User: The target is an HPt domain-containing protein from a Marinilabiliales bacterium.

Target sequence: MKLINDQSFNESFSYFDKEIVVEIIDIFLNEYEERLSTIKKSIDELDFQNLKFHAHSLKGVVANFSAPKVQDIAKQLENKGTDSINENLHEDFQELDKLVRTMVDEISVLRENYV

Starting nanobody, numbered sequentially along the chain: EVQLVESGGGLVQPGGSLRLSCAASGFTLIYYVDAWFRQAPGKEREGVSGIDSDEGYTYYADSVKGRFTISSDNAKNTVYLQMNSLRPEDTAVYYCARSPFGFSVGSRRQKPEYWGKGTLVTVSS

Co-folded model of the target and the binder:
Amino acid sequence: MKLINDQSFNESFSYFDKEIVVEIIDIFLNEYEERLSTIKKSIDELDFQNLKFHAHSLKGVVANFSAPKVQDIAKQLENKGTDSINENLHEDFQELDKLVRTMVDEISVLRENYV
Amino acid sequence: EVQLVESGGGLVQPGGSLRLSCAASGFTLIYYVDAWFRQAPGKEREGVSGIDSDEGYTYYADSVKGRFTISSDNAKNTVYLQMNSLRPEDTAVYYCARSPFGFSVGSRRQKPEYWGKGTLVTVSS
Repeated sequence: MKLINDQSFNESFSYFDKEIVVEIIDIFLNEYEERLSTIKKSIDELDFQNLKFHAHSLKGVVANFSAPKVQDIAKQLENKGTDSINENLHEDFQELDKLVRTMVDEISVLRENYV
Repeated sequence: EVQLVESGGGLVQPGGSLRLSCAASGFTLIYYVDAWFRQAPGKEREGVSGIDSDEGYTYYADSVKGRFTISSDNAKNTVYLQMNSLRPEDTAVYYCARSPFGFSVGSRRQKPEYWGKGTLVTVSS
């Protein structure tokens, strides 16, 4: 499954120096596991305010990488945090975790075009 | 060229108000967070307030809640910090910053990639 639209990704970063794009990618590669862990902790604790906040943040960051399916699952978790909905949270998280890790693999390949 | 330019600093009496502005140029990101940081003499730089480009989620340090308001004008690519009820401890250089990442997430803090040069706010009698 291809999550990132390569043309959109390259267009979004077309005005950046390649070194800056690599830095942006590397920051996400260093942070995504902590982002996932924080979202999972919010779900485990039924902390809907933090679920909303951290899902929103991940949705935004992912938008910069042109991965709409990852944005969609992050938005679902944000919405459930907003409305305090305790339904299928762990199932949604499992889907988010899977899609984010797939996107990380795709970003790692795209990174090579900017080195 | 990517630039952030702060303005609006100055000398003000305790209880007074100032409005800081930060004009950004050269950015094409879909999602970003604009933030104000400040650094007082002899202290570490600290986050003051932030606002994201999507739905306008905001953050405030506890020390400024209820007194400071962050806002943005996306058409002008400008972020503002309205500072009311100023106190001497608000004296600092205020920096505008932009990052493609969200607000802090626990143990590893993001550093914004772009910083302005800062604008001095002095609150003194």

Reply: All structures and outcomes here come from computer prediction, and none is measured in a lab.

User: The first mutant changes the binder's phenylalanine 27 to leucine and tyrosine 31 to tryptophan, both in CDR1. Phe27 has no stable contact, while Tyr31 lies against target Gly60 and Val61, its backbone hydrogen-bonded to Asn64. What happens?

Reply: It is expected to be a stronger binder and becomes the working design. Leu27 meets target Phe16, and Trp31 keeps tyrosine's contacts while adding Ser57. The broader ring may cover the helix better around tiny Gly60, though either replacement could be responsible.

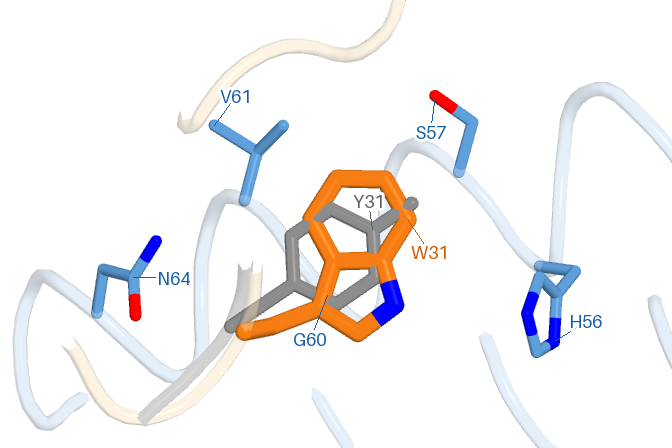
Tyrosine 31 to tryptophan near Ser57, Gly60 and Val61, with the old side chain gray, the new orange and target residues blue. Only one of the repeated predictions is pictured each time, with dashes for its possible hydrogen bonds; the text goes by what most predictions agree on, which may be fewer bonds.

User: What about glycine 106 to leucine in CDR3? The glycine grazes target Glu34, Thr38 and His54.

Reply: The calculation strongly disfavors it. Leu106 finds no lasting partner, and binder Leu29 loses target Phe13 and Asn64. The loop may need glycine's small size or flexibility.

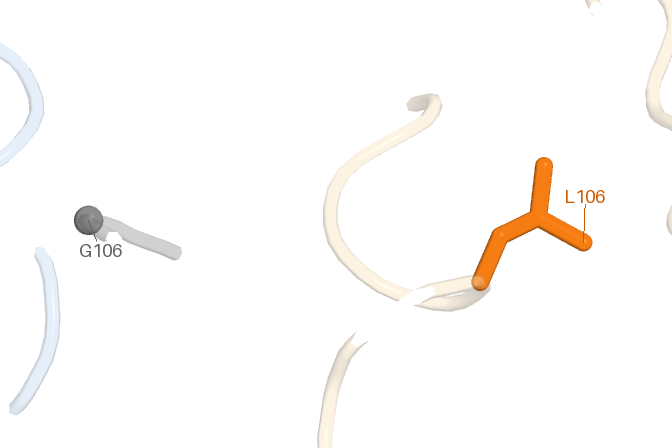
Glycine 106 to leucine, with the old binder laid onto the new pose and no target residue close enough to draw.

User: And tryptophan 31 to phenylalanine with valine 105 to isoleucine? Trp31 covers target Ser57, Gly60 and Val61, and Val105 rests on Glu34 and Arg35.

Reply: A weaker binder is expected. Phe31 gives up Ser57, and Ile105 holds neither of valine's partners. Either loss could explain it.

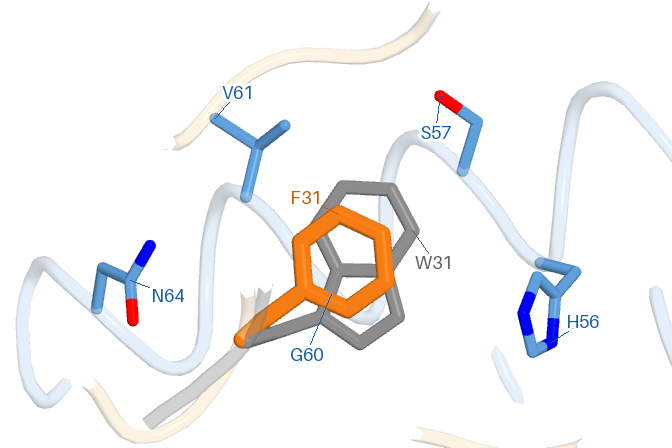
Tryptophan 31 to phenylalanine beside target Ser57, Gly60 and Val61.

User: How does glutamate 113 to arginine fare? This CDR3 glutamate leans on target Ile27.

Reply: It is disfavored by the calculation. Arg113 forms a salt bridge with target Glu23 but leaves Ile27, and binder Leu29 loses target Phe13. The charge pair apparently fails to repay the lost packing.

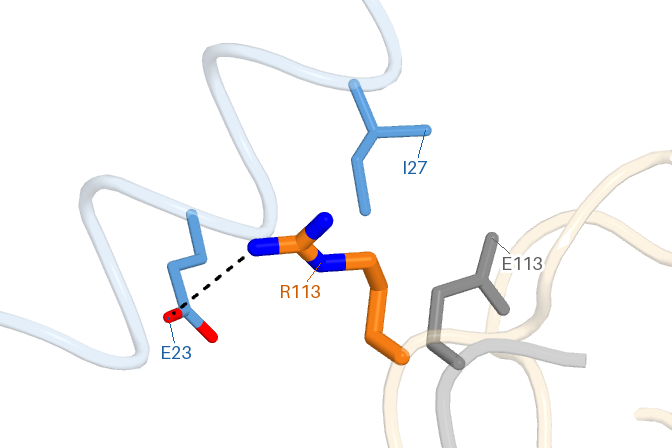
Glutamate 113 to arginine near target Glu23 and Ile27.

User: Take isoleucine 30 to histidine with aspartate 54 to arginine. Ile30 touches target Ala63 and bonds through its backbone to Asn64, while Asp54, in CDR2, brushes His56.

Reply: This mutant is predicted to bind more weakly. His30 preserves both contacts, but Arg54 has no steady partner, and binder Glu113 and Tyr114 lose target Ile27 and Glu23, respectively. Neither replacement can be singled out.

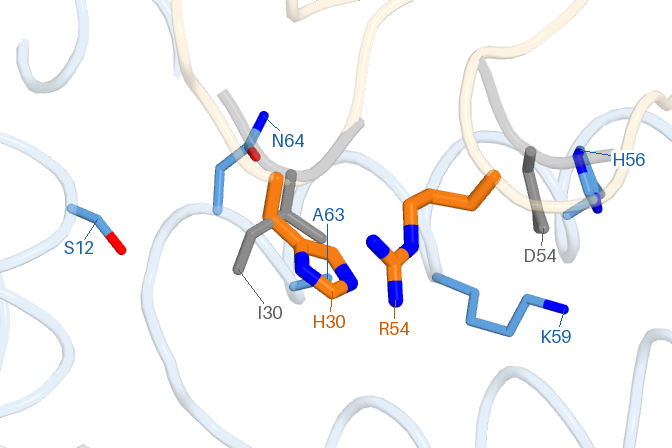
Isoleucine 30 to histidine and aspartate 54 to arginine, near target His56, Ala63 and Asn64.

User: Suppose isoleucine 30 to histidine comes instead with aspartate 52 to serine. Asp52 hydrogen-bonds to target His56.

Reply: Then a much weaker binder is expected. His30 adds a hydrogen bond to target Ser12, but Ser52 only skims His56. Since both mutants share His30, the steeper drop suggests that the aspartate's bond matters.

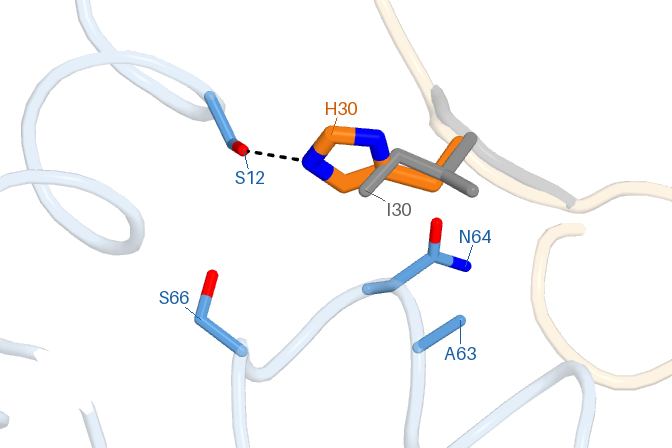
Isoleucine 30 to histidine near target Ser12, Ala63 and Asn64.

User: What does phenylalanine 101 to tyrosine do? This CDR3 ring nestles among target Ile24, Ile27, Phe28 and Val61, with a backbone hydrogen bond to Arg35.

Reply: The calculation disfavors it. Tyr101 retains only Ile27 and the backbone bond. A hydroxyl probably fits poorly in this nonpolar pocket, where burying it would cost its bonds to water.

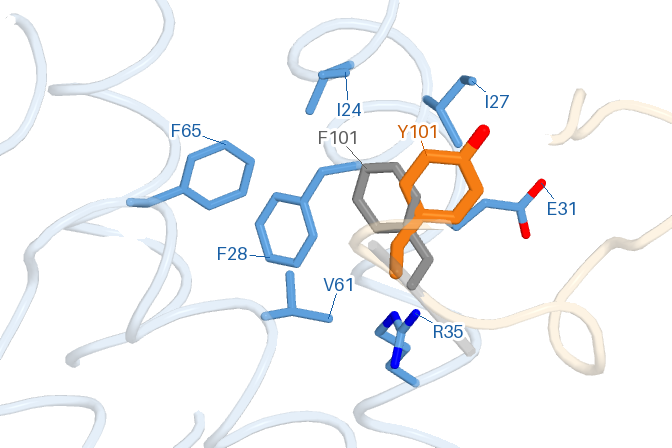
Phenylalanine 101 to tyrosine among target Ile24, Ile27, Phe28 and Val61.

User: And leucine 29 to histidine with phenylalanine 101 to threonine? Leu29 sits against target Phe13, Phe16 and Asn64, and Phe101 occupies that pocket.

Reply: Predicted binding weakens. His29 trades its partners for target Tyr15, and Thr101 reaches only Ile27 in the pocket. Both put polar groups in place of nonpolar packing, so both may contribute.

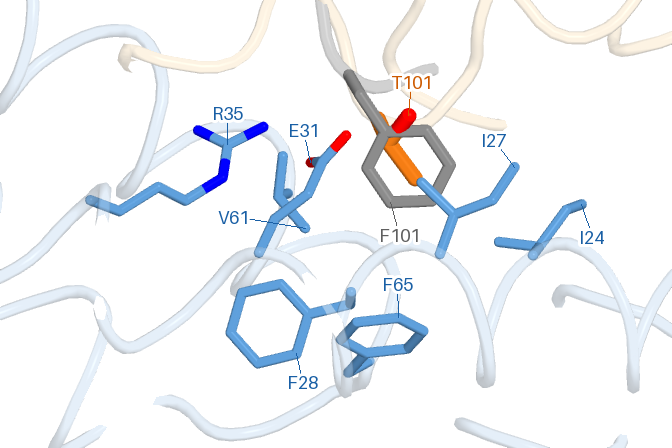
Phenylalanine 101 to threonine near target Ile24, Ile27, Phe28 and Val61.

User: Consider leucine 29 to valine with serine 104 to alanine. Leu29 has those same three partners, and Ser104 touches target Phe53.

Reply: The pair is disfavored by the calculation. Val29 keeps Phe16 and Asn64 but misses Phe13, and Ala104 leaves Phe53. Each smaller side chain may simply lack the reach.

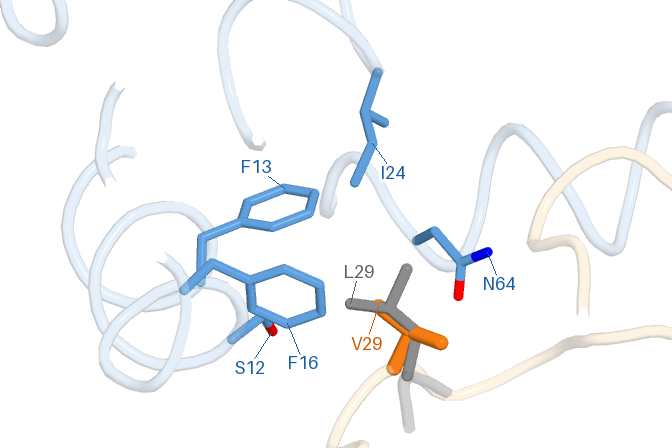
Leucine 29 to valine near target Phe13, Phe16 and Asn64.

User: What about phenylalanine 101 to valine alone, in the nonpolar pocket?

Reply: It is expected to be a weaker binder. Val101 holds target Ile27 and Val61 but loses Ile24 and Phe28, and the binder shifts position. Being nonpolar seems insufficient without the ring's size and shape.

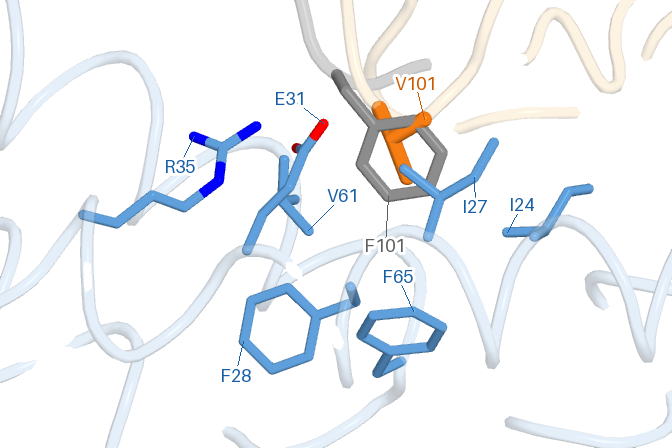
Phenylalanine 101 to valine among target Ile24, Ile27, Phe28 and Val61.

User: How about isoleucine 30 to glutamate and aspartate 54 to glutamate? The old residues lie by target Ala63 and Asn64, and lightly on His56, respectively.

Reply: The calculation disfavors this mutant. Glu30 keeps isoleucine's contacts, Glu54 makes no stable one, and binder Tyr114 loses its hydrogen bond to target Glu23. These small changes offer no clear explanation.

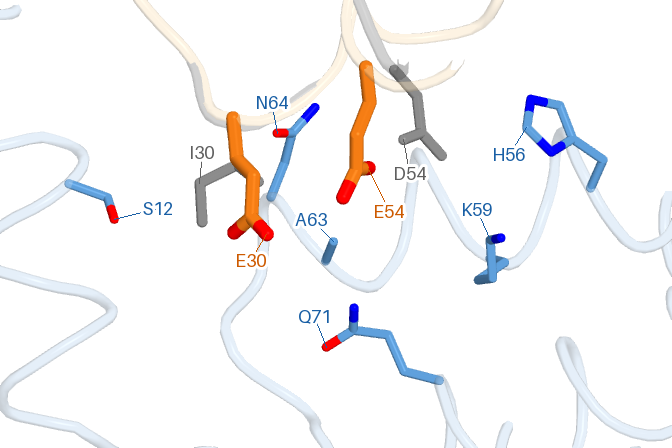
Isoleucine 30 to glutamate and aspartate 54 to glutamate, near target His56, Ala63 and Asn64.

User: Now take proline 100 to aspartate and glutamine 110 to glutamate, both in CDR3. Pro100 grazes target Val61 and Asn64, and Gln110 grazes Glu31.

Reply: This mutant is favored by the calculation, and both replacements enter the working design. Asp100 remains a marginal contact and Glu110 has no steady one, so their own contacts do not explain the gain. Binder Leu27 adds target Tyr15 and Leu29 adds Ile24, perhaps because the loops settle differently without the rigid proline.

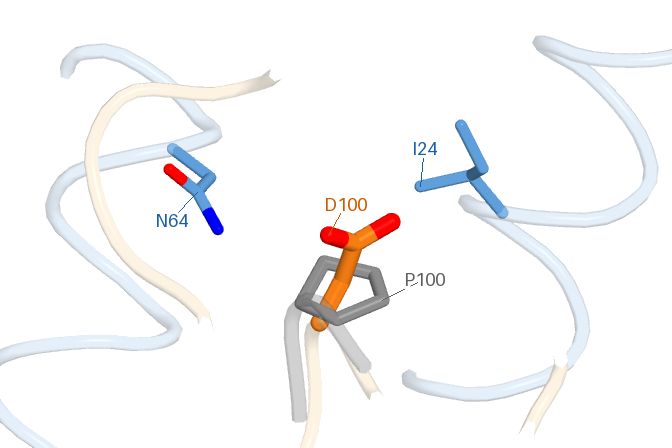
Proline 100 to aspartate near target Ile24 and Asn64.

User: What follows from leucine 29 to asparagine with glycine 106 to serine? Leu29 now contacts target Phe13, Phe16, Ile24 and Asn64, while Gly106 brushes Glu34.

Reply: It is expected to be a far weaker binder. The model cannot place it reliably, so no new contacts can be described. A polar amide may suit that greasy patch badly, or the loop may again miss its glycine.

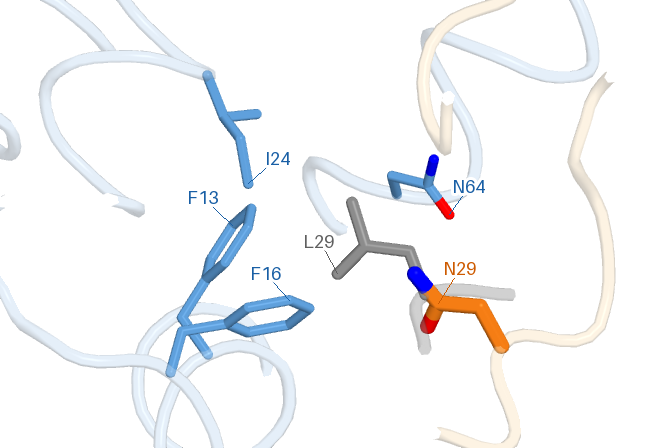
Leucine 29 to asparagine with target Phe13, Phe16, Ile24 and Asn64.

User: And phenylalanine 101 to leucine with glutamate 113 to tryptophan? Phe101's pocket now includes target Phe65, and Glu113 still rests on Ile27.

Reply: The calculation heavily disfavors them. Leu101 keeps only Ile27 and Val61, losing even the backbone bond to Arg35, and Trp113 finds no lasting contact. An underfilled pocket and the loss at 113 may both count.

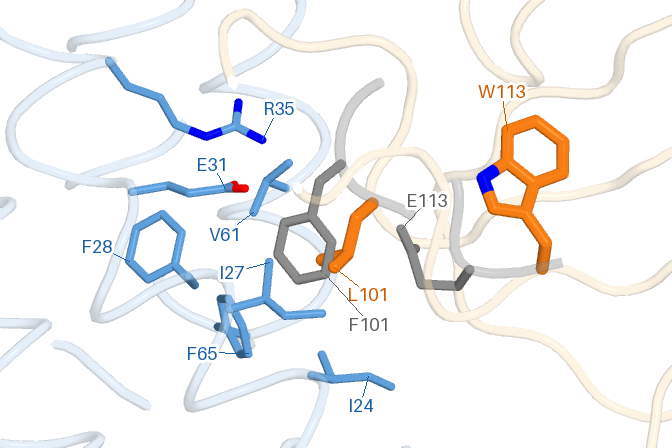
Phenylalanine 101 to leucine and glutamate 113 to tryptophan, near target Ile27, Phe28 and Val61.

User: At those same sites, what about phenylalanine 101 to threonine and glutamate 113 to glutamine?

Reply: Expected binding falls sharply. Thr101 retains just target Ile27 and the Arg35 bond, and Gln113 hardly reaches Ile27. Binder Tyr57 gains target Lys52, His56 and Glu78, apparently without compensating.

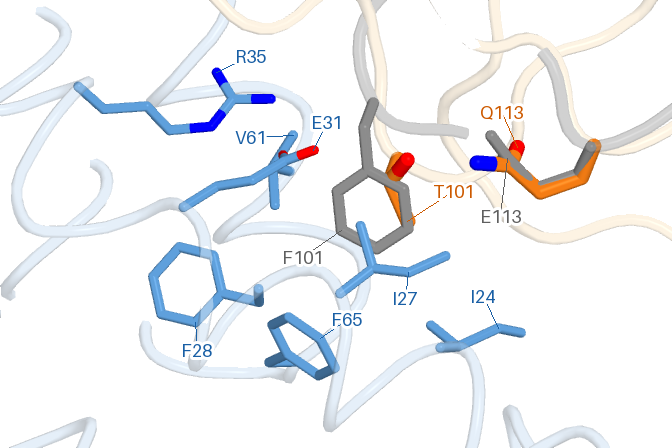
Phenylalanine 101 to threonine and glutamate 113 to glutamine, near target Ile27, Phe28 and Val61.

User: What if glutamate 113 to threonine is the only replacement, at that contact with target Ile27?

Reply: The result is predicted to be a much weaker binder. Thr113 has no stable contact. Every replacement here loosens or loses Ile27, suggesting that glutamate fits this spot particularly well, although its charge might also help shape the loop.

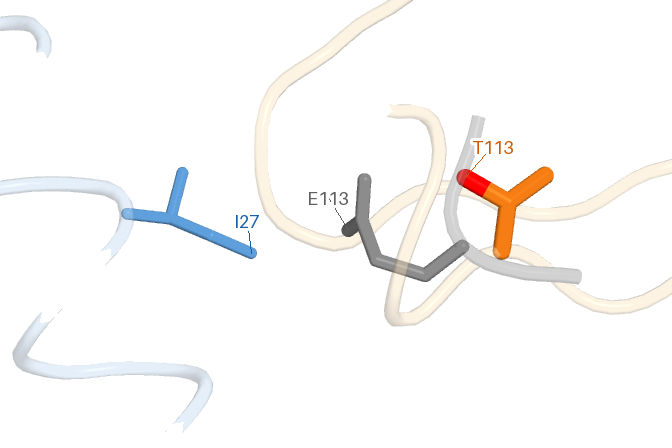
Glutamate 113 to threonine beside target Ile27.

User: How does aspartate 100 to phenylalanine fare? Asp100 only skims target Val61 and Asn64.

Reply: A stronger binder is expected, and it becomes the working design. Phe100 settles against target Phe16 and Ile24, while binder Leu29 gives up Ile24. The ring probably covers this nonpolar surface more fully than proline or aspartate can.

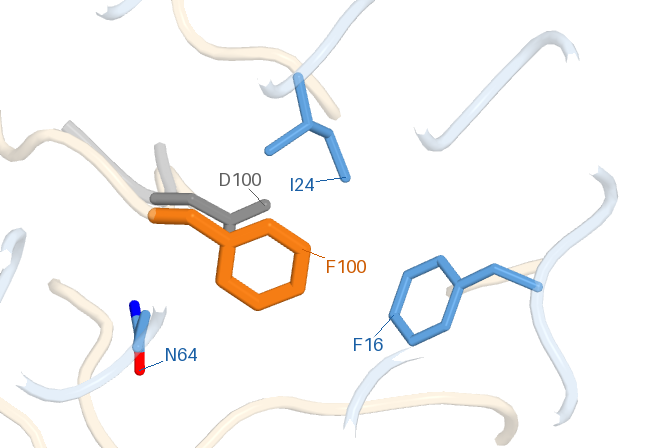
Aspartate 100 to phenylalanine near target Phe16, Ile24 and Asn64.

User: Which design comes out best overall?

Reply: That one, which carries Leu27, Trp31, Phe100 and Glu110. It has a confidently modelled interface and is expected to be a far stronger binder than the starting nanobody.

Final sequence: EVQLVESGGGLVQPGGSLRLSCAASGLTLIWYVDAWFRQAPGKEREGVSGIDSDEGYTYYADSVKGRFTISSDNAKNTVYLQMNSLRPEDTAVYYCARSFFGFSVGSRREKPEYWGKGTLVTVSS

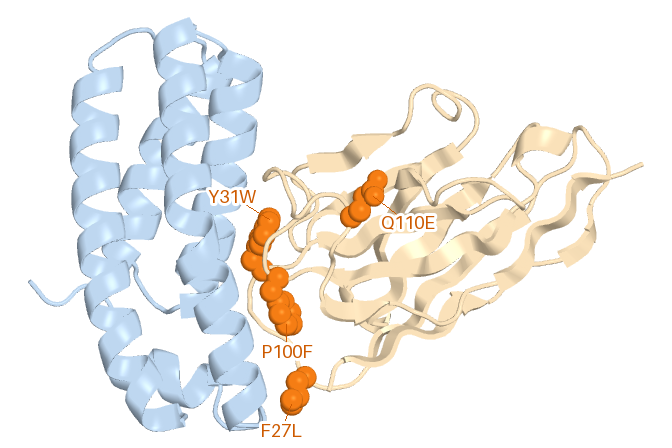
The final complex, with the target pale blue, the binder pale orange and side chains that differ from the start as orange spheres.

User: What does this target want from a binder?

Reply: The predictions chiefly favor close nonpolar packing. They prefer phenylalanine at binder position 101, in the pocket of target Ile24, Ile27, Phe28, Val61 and Phe65, and another at 100 against Phe16 and Ile24. Glutamate at 113, on target Ile27, also has support from single replacements, as does glycine at 106.

Evidence from paired replacements is less certain. It favors leucines at binder 27 and 29 around target Phe16, tryptophan at 31 over Gly60, and aspartate at 52 bonding to His56.

The predictions advise against shrinking Phe101 or giving it a hydroxyl, making position 29 polar, adding bulk at 106, or trading Glu113's packing for a salt bridge.